Side-chain swaps in an antibody Fv against an archaeal thioredoxin-like protein

The target is a thioredoxin-like fold domain-containing protein from Archaea: MNVTFFKSKDCPQCPRAQQVLEETIEELGADISVRYVDISTQDGRIEALNSMVMNTPSLVVEEEVYGKDYLLDKSRLKEILAV

The starting Fv, with heavy and light chains each numbered sequentially, is: VH: QVQLVQSGAEVKKPGSSVKVSCKASGGTFSKSSFSWVRQAPGQGLEWMGWISLFLRTPNYAQKFQGRVIITADESSNTAYMELNSLKSEDTAVYYCAKPPSGDDSDDDDDNDTDLDIWGQGTMVTVSS VL: DIVLTQTPLSLPVSLGDQASISCRSSQSLSPKRIQKYFHWYLQKPGQSPKLLIYKASERFSGVPDRFSGSGSGTDFTLKISRVEAEDLGVYFCSQTGLGPLVTFGAGTKLELK

In silico complex, binder last:
């Protein structure tokens, strides 16, 4: 499973969201590959707009966009990452 | 509740420009986005473009590319739409509208696209 | 470019009738993305448009349960089980695509016979 995590430099919640994501993947024992995109760069902004990502932190899973309410809640994040 | 209040009606000559304002009040406006939609008399809705205050990136419908400039002033929670080189065909009511921001939804409130709050509209009449 | 085609453009009704309005997209759209970004608006005479149905099937706050939305792929439908006078006006479908870019249908005028 491949997922994309969108972050930015001036994002107070991005470090915690990334930590929760990485911990959740480890706890599930799942074969999940995470790609990281920094929207503070021009290329990152273009990719965010093309993925319908309008805020950070955000996670894209199979063309579905999930925001901080999922990324800061391990049980909700497990629901979307569990096969 | 969040409200969008637009600037007053304008009468313009062909070849001139118009700049319409849209002030958001009654809520939290950081990370907001604003769409501009126009409606010519007796016609349907036509999306012109939008701006994200978070991404600081406007995007425009192809029809208006090169003639429209959408900006925002985060400190005053005001979005602006400037339309240049006006023609009689630009006579319309111009609306600003926004999706939810800062409010929770059942899924994701930060990435929603439904326009749930609309301004009252600004009539722009282009005549000689 | 995505084109949304609404049918009919005019829908004359009597009060109490059932009404059905269709919106078709010119491109096949992913069900996961399209339903999330597909919405219906009602514009009453002299008013701004108002959100009616979001995410294809979710009623906005205060919208009566006689309104229902359905559809996936390229075909979407708005139904009114019993038309009331307050339901008269123009209904617009909308879809948001990549960019993001917003498209509206041409509108369906719900009017008395």
């Amino acid at each position: 499973m491949n997922v994309t995590f969108f972050k930015s430099k001036d994002c107070p919640q991005c470090p915690r969201a990334q930590q929760v994501l990485e911990e959740t993947i480890e706890e599930l024992g799942a074969d999940i590959s995470v790609r990281y995109v920094d929207i503070s760069t021009q290329d990152g902004r273009i990719e965010a707009l093309n993925s319908m990502v309008m805020n950070t932190p955000s996670l894209v899973v199979e063309e579905e966009v999930y925001g901080k309410d999922y990324l800061l809640d391990k049980s909700r994040l497990k629901e979307i990452l569990a096969v | 509740q969040v409200q969008l209040v637009q600037s007053g009606a304008e009468v313009k000559k062909p070849g001139s420009s118009v700049k319409v304002s849209c002030k958001a009040s009654g809520g939290t406006f950081s990370k907001s986005s604003f769409s501009w939609v126009r409606q010519a008399p007796g016609q349907g809705l036509e999306w012109m473009g939008w701006i994200s205050l978070f991404l600081r990136t406007p995007n425009y419908a192809q029809k208006f590319q090169g003639r429209v400039i959408i900006t925002a002033d985060e400190s005053s929670n005001t979005a602006y739409m400037e339309l240049n080189s006006l023609k009689s065909e630009d006579t319309a009511v111009y609306y600003c509208a926004k999706p939810p921001s800062g409010d929770d939804s059942d899924d994701d409130d930060d990435n929603d696209t439904d326009l749930d709050i609309w301004g009252q509209g600004t009539m722009v009449t282009v005549s000689s | 470019d995505i084109v949304l085609t609404q049918t009919p453009l005019s829908l004359p009704v009597s009060l109490g009738d059932q009404a059905s309005i269709s919106c078709r997209s010119s491109q096949s759209l992913s069900p996961k993305r399209i339903q999330k970004y597909f919405h219906w608006y009602l514009q009453k005479p002299g008013q701004s448009p108002k959100l009616l149905i979001y995410k294809a099937s979710e009623r906005f706050s205060g919208v009566p349960d006689r309104f229902s939305g359905s559809g996936s792929g390229t075909d979407f439908t708005l139904k009114i089980s019993r038309v009331e006078a307050e339901d008269l006006g123009v209904y617009f479908c909308s879809q948001t695509g990549l960019g993001p870019l917003v498209t509206f249908g041409a509108g369906t005028k719900l009017e008395l016979k």

All structures and effects on binding described here are computed, and none has been tested experimentally.

(1) With T to L at heavy position 57 and G to P at heavy 102, predicted binding improves on the starting design. Heavy T57 touched only target L49, whereas leucine also reaches R45 and I46, plausibly covering more of this helix's nonpolar surface. Heavy P102 meets target N55, where glycine made no lasting contact. Either swap could be responsible, and both are carried forward.

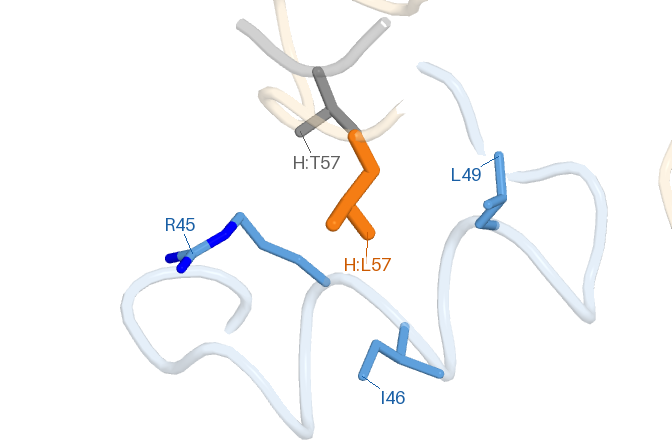
Heavy T to L at 57 beside target R45, I46 and L49, with the old side chain gray, the new one orange and target residues blue. Dashes in these pictures mark polar contacts in a single prediction; the text counts only contacts that most of the models share.

(2) Predicted affinity for the variant with heavy L to Q at 55, D to K at 104 and S to W at 105 falls far below the best design so far. No reliable pose emerges, so new contacts cannot be read. Heavy L55 lay against target R45, A48 and L49, a largely nonpolar surface that may suit glutamine poorly, while heavy 104 and 105 had little or no contact. The swaps are dropped.

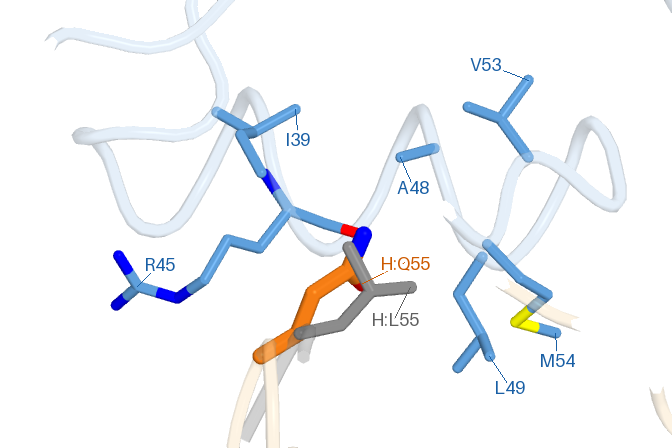
Heavy L to Q at 55, superimposed on the earlier pose, with target I39, R45, A48, L49, V53 and M54.

(3) When E to N is introduced at light position 58, the modeled complex is tighter, and the swap is kept. Neither residue steadily touches the target. Elsewhere, heavy D108 gains a salt bridge to target R76 and heavy N111 leaves target V65, but the contacts do not show how the swap helps.

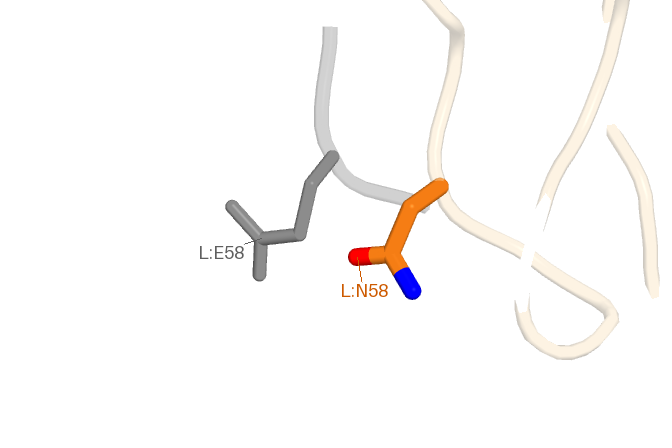
Light E to N at 58, with no target residue near enough to draw.

(4) For light P to G at 100 and L to I at 101, the affinity estimate improves on the best design so far, and both are retained. Proline rested on target L49 and M52, whereas glycine only grazes M52, and light 101 makes no steady contact either way. Heavy L55 gains contact with target M54. A more flexible light CDR3 might let neighboring loops settle, although the swaps are not tested separately.

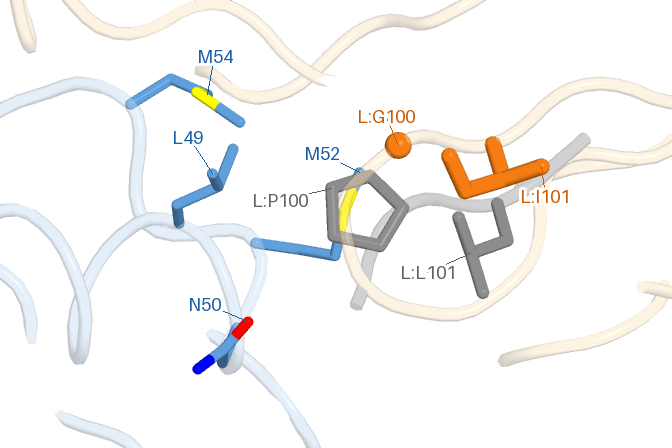
Light P to G at 100 and L to I at 101, with target L49, N50, M52 and M54.

(5) Binding under heavy L to M at 55 and light T to Y at 96 is predicted to be greatly impaired, and neither is kept. Methionine contacts target I39 and M54 but gives up leucine's packing on R45, A48 and L49, along with the backbone hydrogen bond to R45. Light Y96 lies against target M52 and M54, where threonine only brushed M52. The lost hold on the helix may outweigh this, or tyrosine may itself be too bulky.

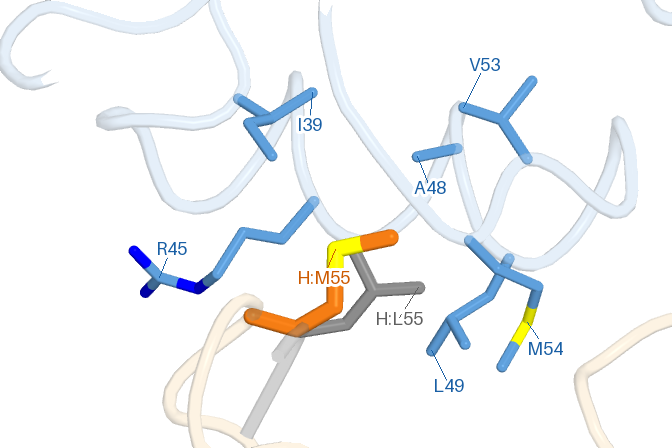
Heavy L to M at 55, with target I39, R45, A48, L49, V53 and M54.

(6) With heavy W to I at 50 and light G to V at 99, predicted affinity drops sharply, and the pair is discarded. Heavy W50 covered target L49 and M54, while the smaller isoleucine scarcely reaches M54. Light V99 presses on target N50, where glycine skimmed L49, N50 and M52. The pose shifts, perhaps through lost aromatic packing, crowding at light 99, or both.

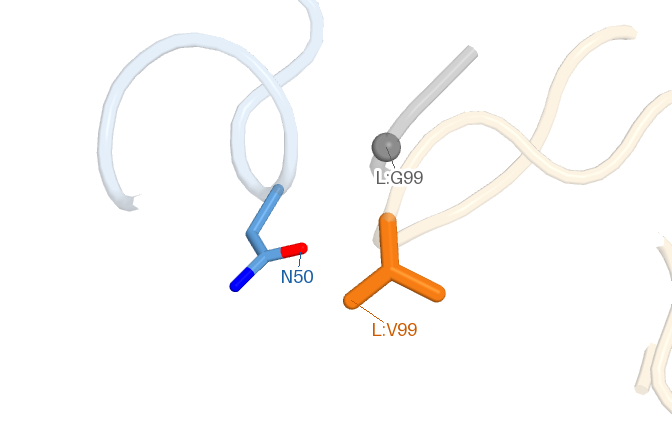
Light G to V at 99 beside target N50, with the old binder superimposed on the new pose.

(7) When heavy D to F at 108 and N to W at 111 are introduced, the modeled complex is weaker, and both are set aside. Heavy D108 had a salt bridge to target R76 and packed against Y70, but phenylalanine only grazes G67. Tryptophan spreads over target L49, M52 and M54, yet loses asparagine's hydrogen bond to the M52 backbone. Added nonpolar contact apparently fails to replace these polar interactions.

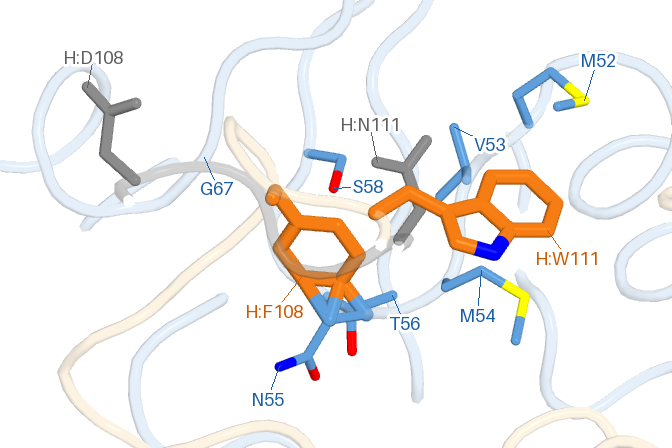
Heavy D to F at 108 and N to W at 111, with target M52 through T56, S58 and G67 and the old binder superimposed on the new pose.

(8) For heavy D to L at 112, estimated affinity is about level with the best design so far, which stays in place. Leucine reaches target M54, where aspartate had no steady contact, but heavy N111 loses its own contact with M54. The two changes may simply cancel.

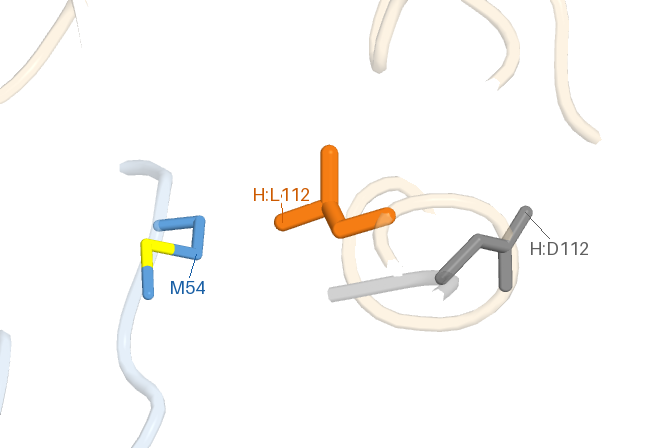
Heavy D to L at 112 beside target M54.

(9) Under heavy L to I at 53, S to T at 101 and D to N at 114, predicted binding improves, and all three are carried forward. None of these positions steadily touches the target before or after. Heavy K31 gains packing on target N55 and heavy D103 a salt bridge to K68, while some contacts with target M54 and Y70 disappear. An indirect effect on loop shape is plausible, but no single swap can be credited.

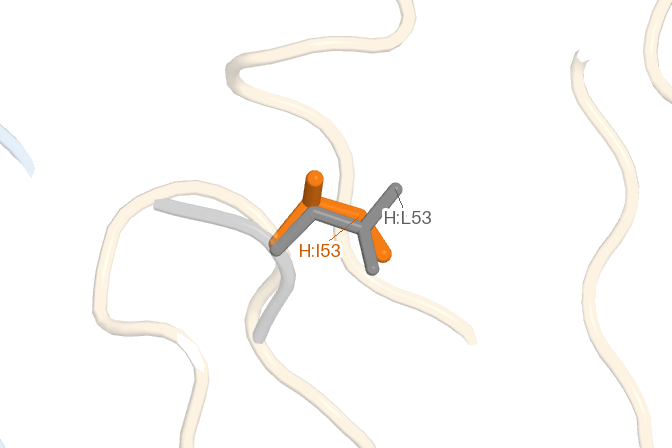
Heavy L to I at 53, with no target residue within drawing range.

(10) Predicted affinity for the variant with heavy F to I at 54 goes down steeply, and the swap is rejected. The phenylalanine ring lay across target I39, M54, N55 and T56, whereas isoleucine retains only N55. Heavy K31 also loses its hold on target N55. Because this swap stands alone, it suggests that hydrophobicity is insufficient here and that the loop surface favors a broad, flat ring.

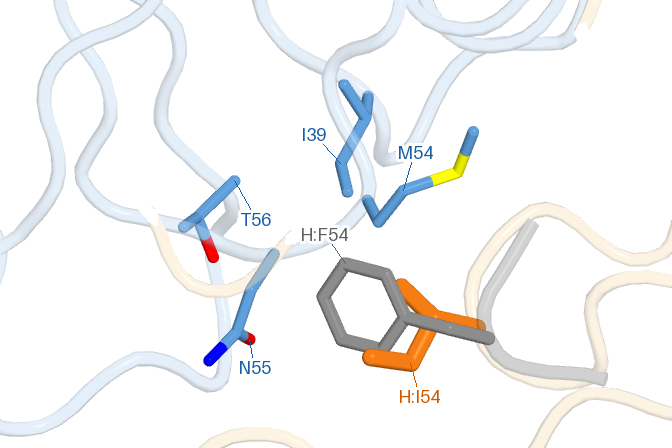
Heavy F to I at 54, with target I39, M54, N55 and T56.

(11) When heavy L to I at 55, heavy D to S at 103 and light R to P at 33 are combined, the modeled complex is much weaker, and none is kept. Isoleucine holds target R45 and meets M54 but abandons A48 and L49. Serine replaces aspartate's salt bridge to target K68 and hydrogen bond to N55 with a backbone hydrogen bond to K68. Light P33 loses a marginal contact with target E63. Any of these could contribute.

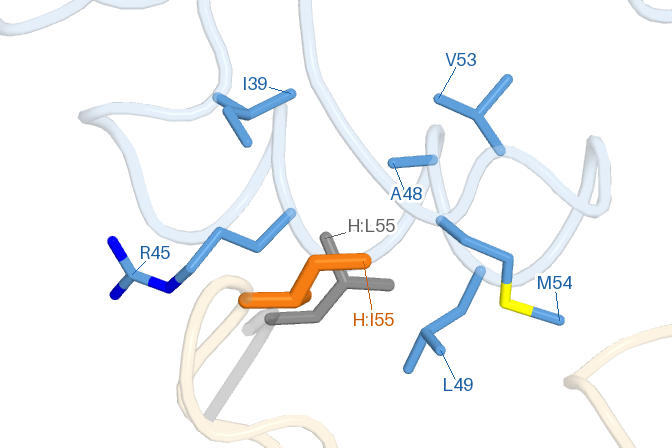
Heavy L to I at 55, with target I39, R45, A48, L49, V53 and M54.

(12) For heavy K to Q at 31 and light G to W at 99, estimated affinity declines far below the best design so far, so both are dropped. Glutamine barely reaches target N55, which lysine both packed against and hydrogen-bonded. Tryptophan adds packing on target I46, L49 and N50 and a hydrogen bond to N50, but light Y37 leaves target M52. As with valine earlier, bulk at light 99 may displace its neighbors, though neither swap is isolated.

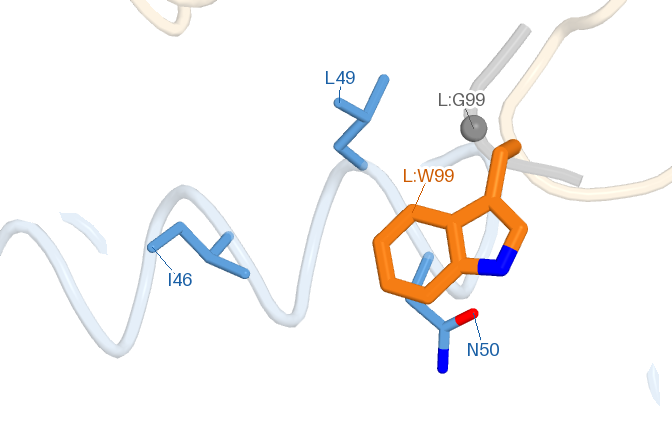
Light G to W at 99, with target I46, L49 and N50.

(13) Binding under heavy L to I at 55 and light R to K at 33 is predicted to suffer greatly, and the variant is discarded. Light K33 contacts target E63 and E64, more than arginine did. Isoleucine again loses target A48 and L49, and this time the backbone hydrogen bond to R45 too. The recurring loss suggests that leucine's particular shape fits this helix, although heavy 55 is never changed alone.

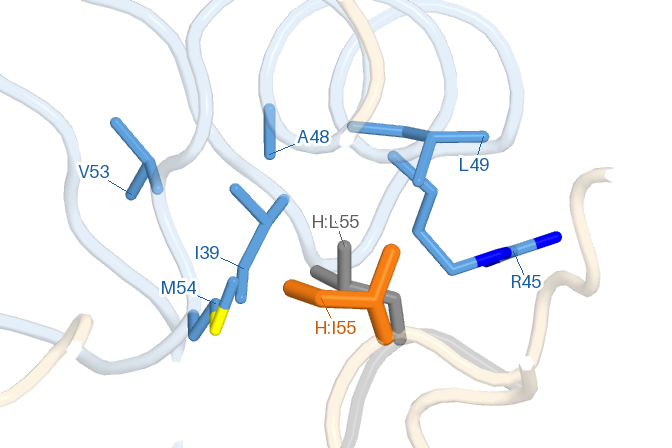
Heavy L to I at 55 in this variant, with target I39, R45, A48, L49, V53 and M54.

(14) With heavy K to G at 31, F to L at 54 and L to M at 57, predicted affinity falls markedly, and the swaps are not retained. Glycine loses the hydrogen bond to target N55, leucine keeps I39 and N55 but misses M54 and T56, and methionine keeps R45 and I46 but misses L49. Each thins the interface, so their shares cannot be separated.

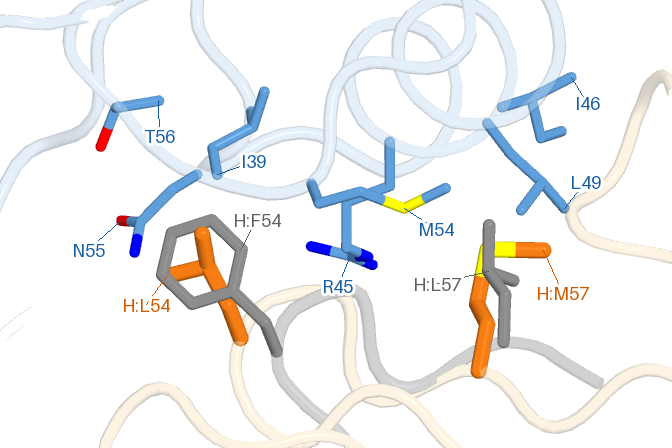
Heavy F to L at 54 and L to M at 57, with target I39, R45, I46, L49, M54, N55 and T56.

(15) When K to P is introduced at heavy position 31, the modeled complex is far weaker, and lysine stays. Proline offers neither lysine's reach nor a hydrogen-bond donor, and contact with target N55 vanishes. Heavy P102 also leaves target N55, and heavy D103 loses its salt bridge to K68. Together with the glutamine and glycine variants, this suggests that lysine helps anchor the target loop.

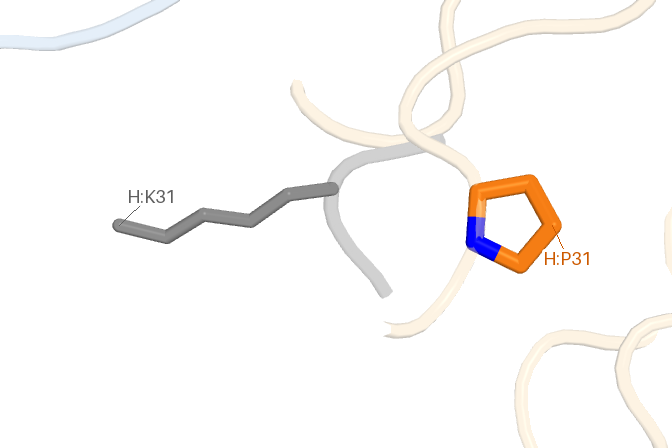
Heavy K to P at 31, with the old binder superimposed on the new pose and no target residue near enough to draw.

The best design overall is variant 9, which has a confidently modeled interface and is predicted to bind far better than the start. It carries heavy I53, L57, T101, P102 and N114 and light N58, G100 and I101.

Its sequence is: VH: QVQLVQSGAEVKKPGSSVKVSCKASGGTFSKSSFSWVRQAPGQGLEWMGWISIFLRLPNYAQKFQGRVIITADESSNTAYMELNSLKSEDTAVYYCAKPPTPDDSDDDDDNDTNLDIWGQGTMVTVSS VL: DIVLTQTPLSLPVSLGDQASISCRSSQSLSPKRIQKYFHWYLQKPGQSPKLLIYKASNRFSGVPDRFSGSGSGTDFTLKISRVEAEDLGVYFCSQTGLGGIVTFGAGTKLELK

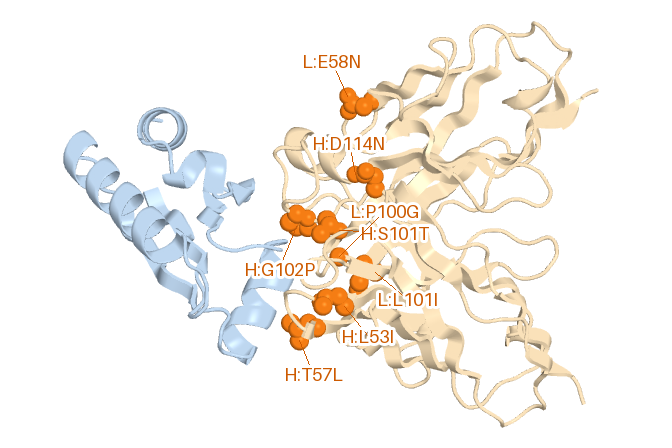
The whole final complex, with the target pale blue, the binder pale orange and side chains that differ from the start as orange spheres.

The predictions favor nonpolar cover for the target helix at R45, I46, A48 and L49, supplied by leucines at heavy 55 and 57, with heavy W50 bridging target L49 and M54. Target I39, M54, N55 and T56 favor the aromatic ring of heavy F54. Polar partners complete the site: heavy K31 for target N55, heavy D103 for N55 and K68, and heavy N111 for the backbone of M52, a residue on which light Y37 also rests. Heavy F54 and K31 have the firmest support, since each is swapped alone.

The predictions argue against removing that ring or that lysine and, less directly, against replacing heavy L55, shrinking heavy W50, enlarging light G99 or trading polar heavy CDR3 contacts for aromatic bulk. Additional contacts do not by themselves raise predicted affinity, whereas modest swaps outside the contact surface sometimes do.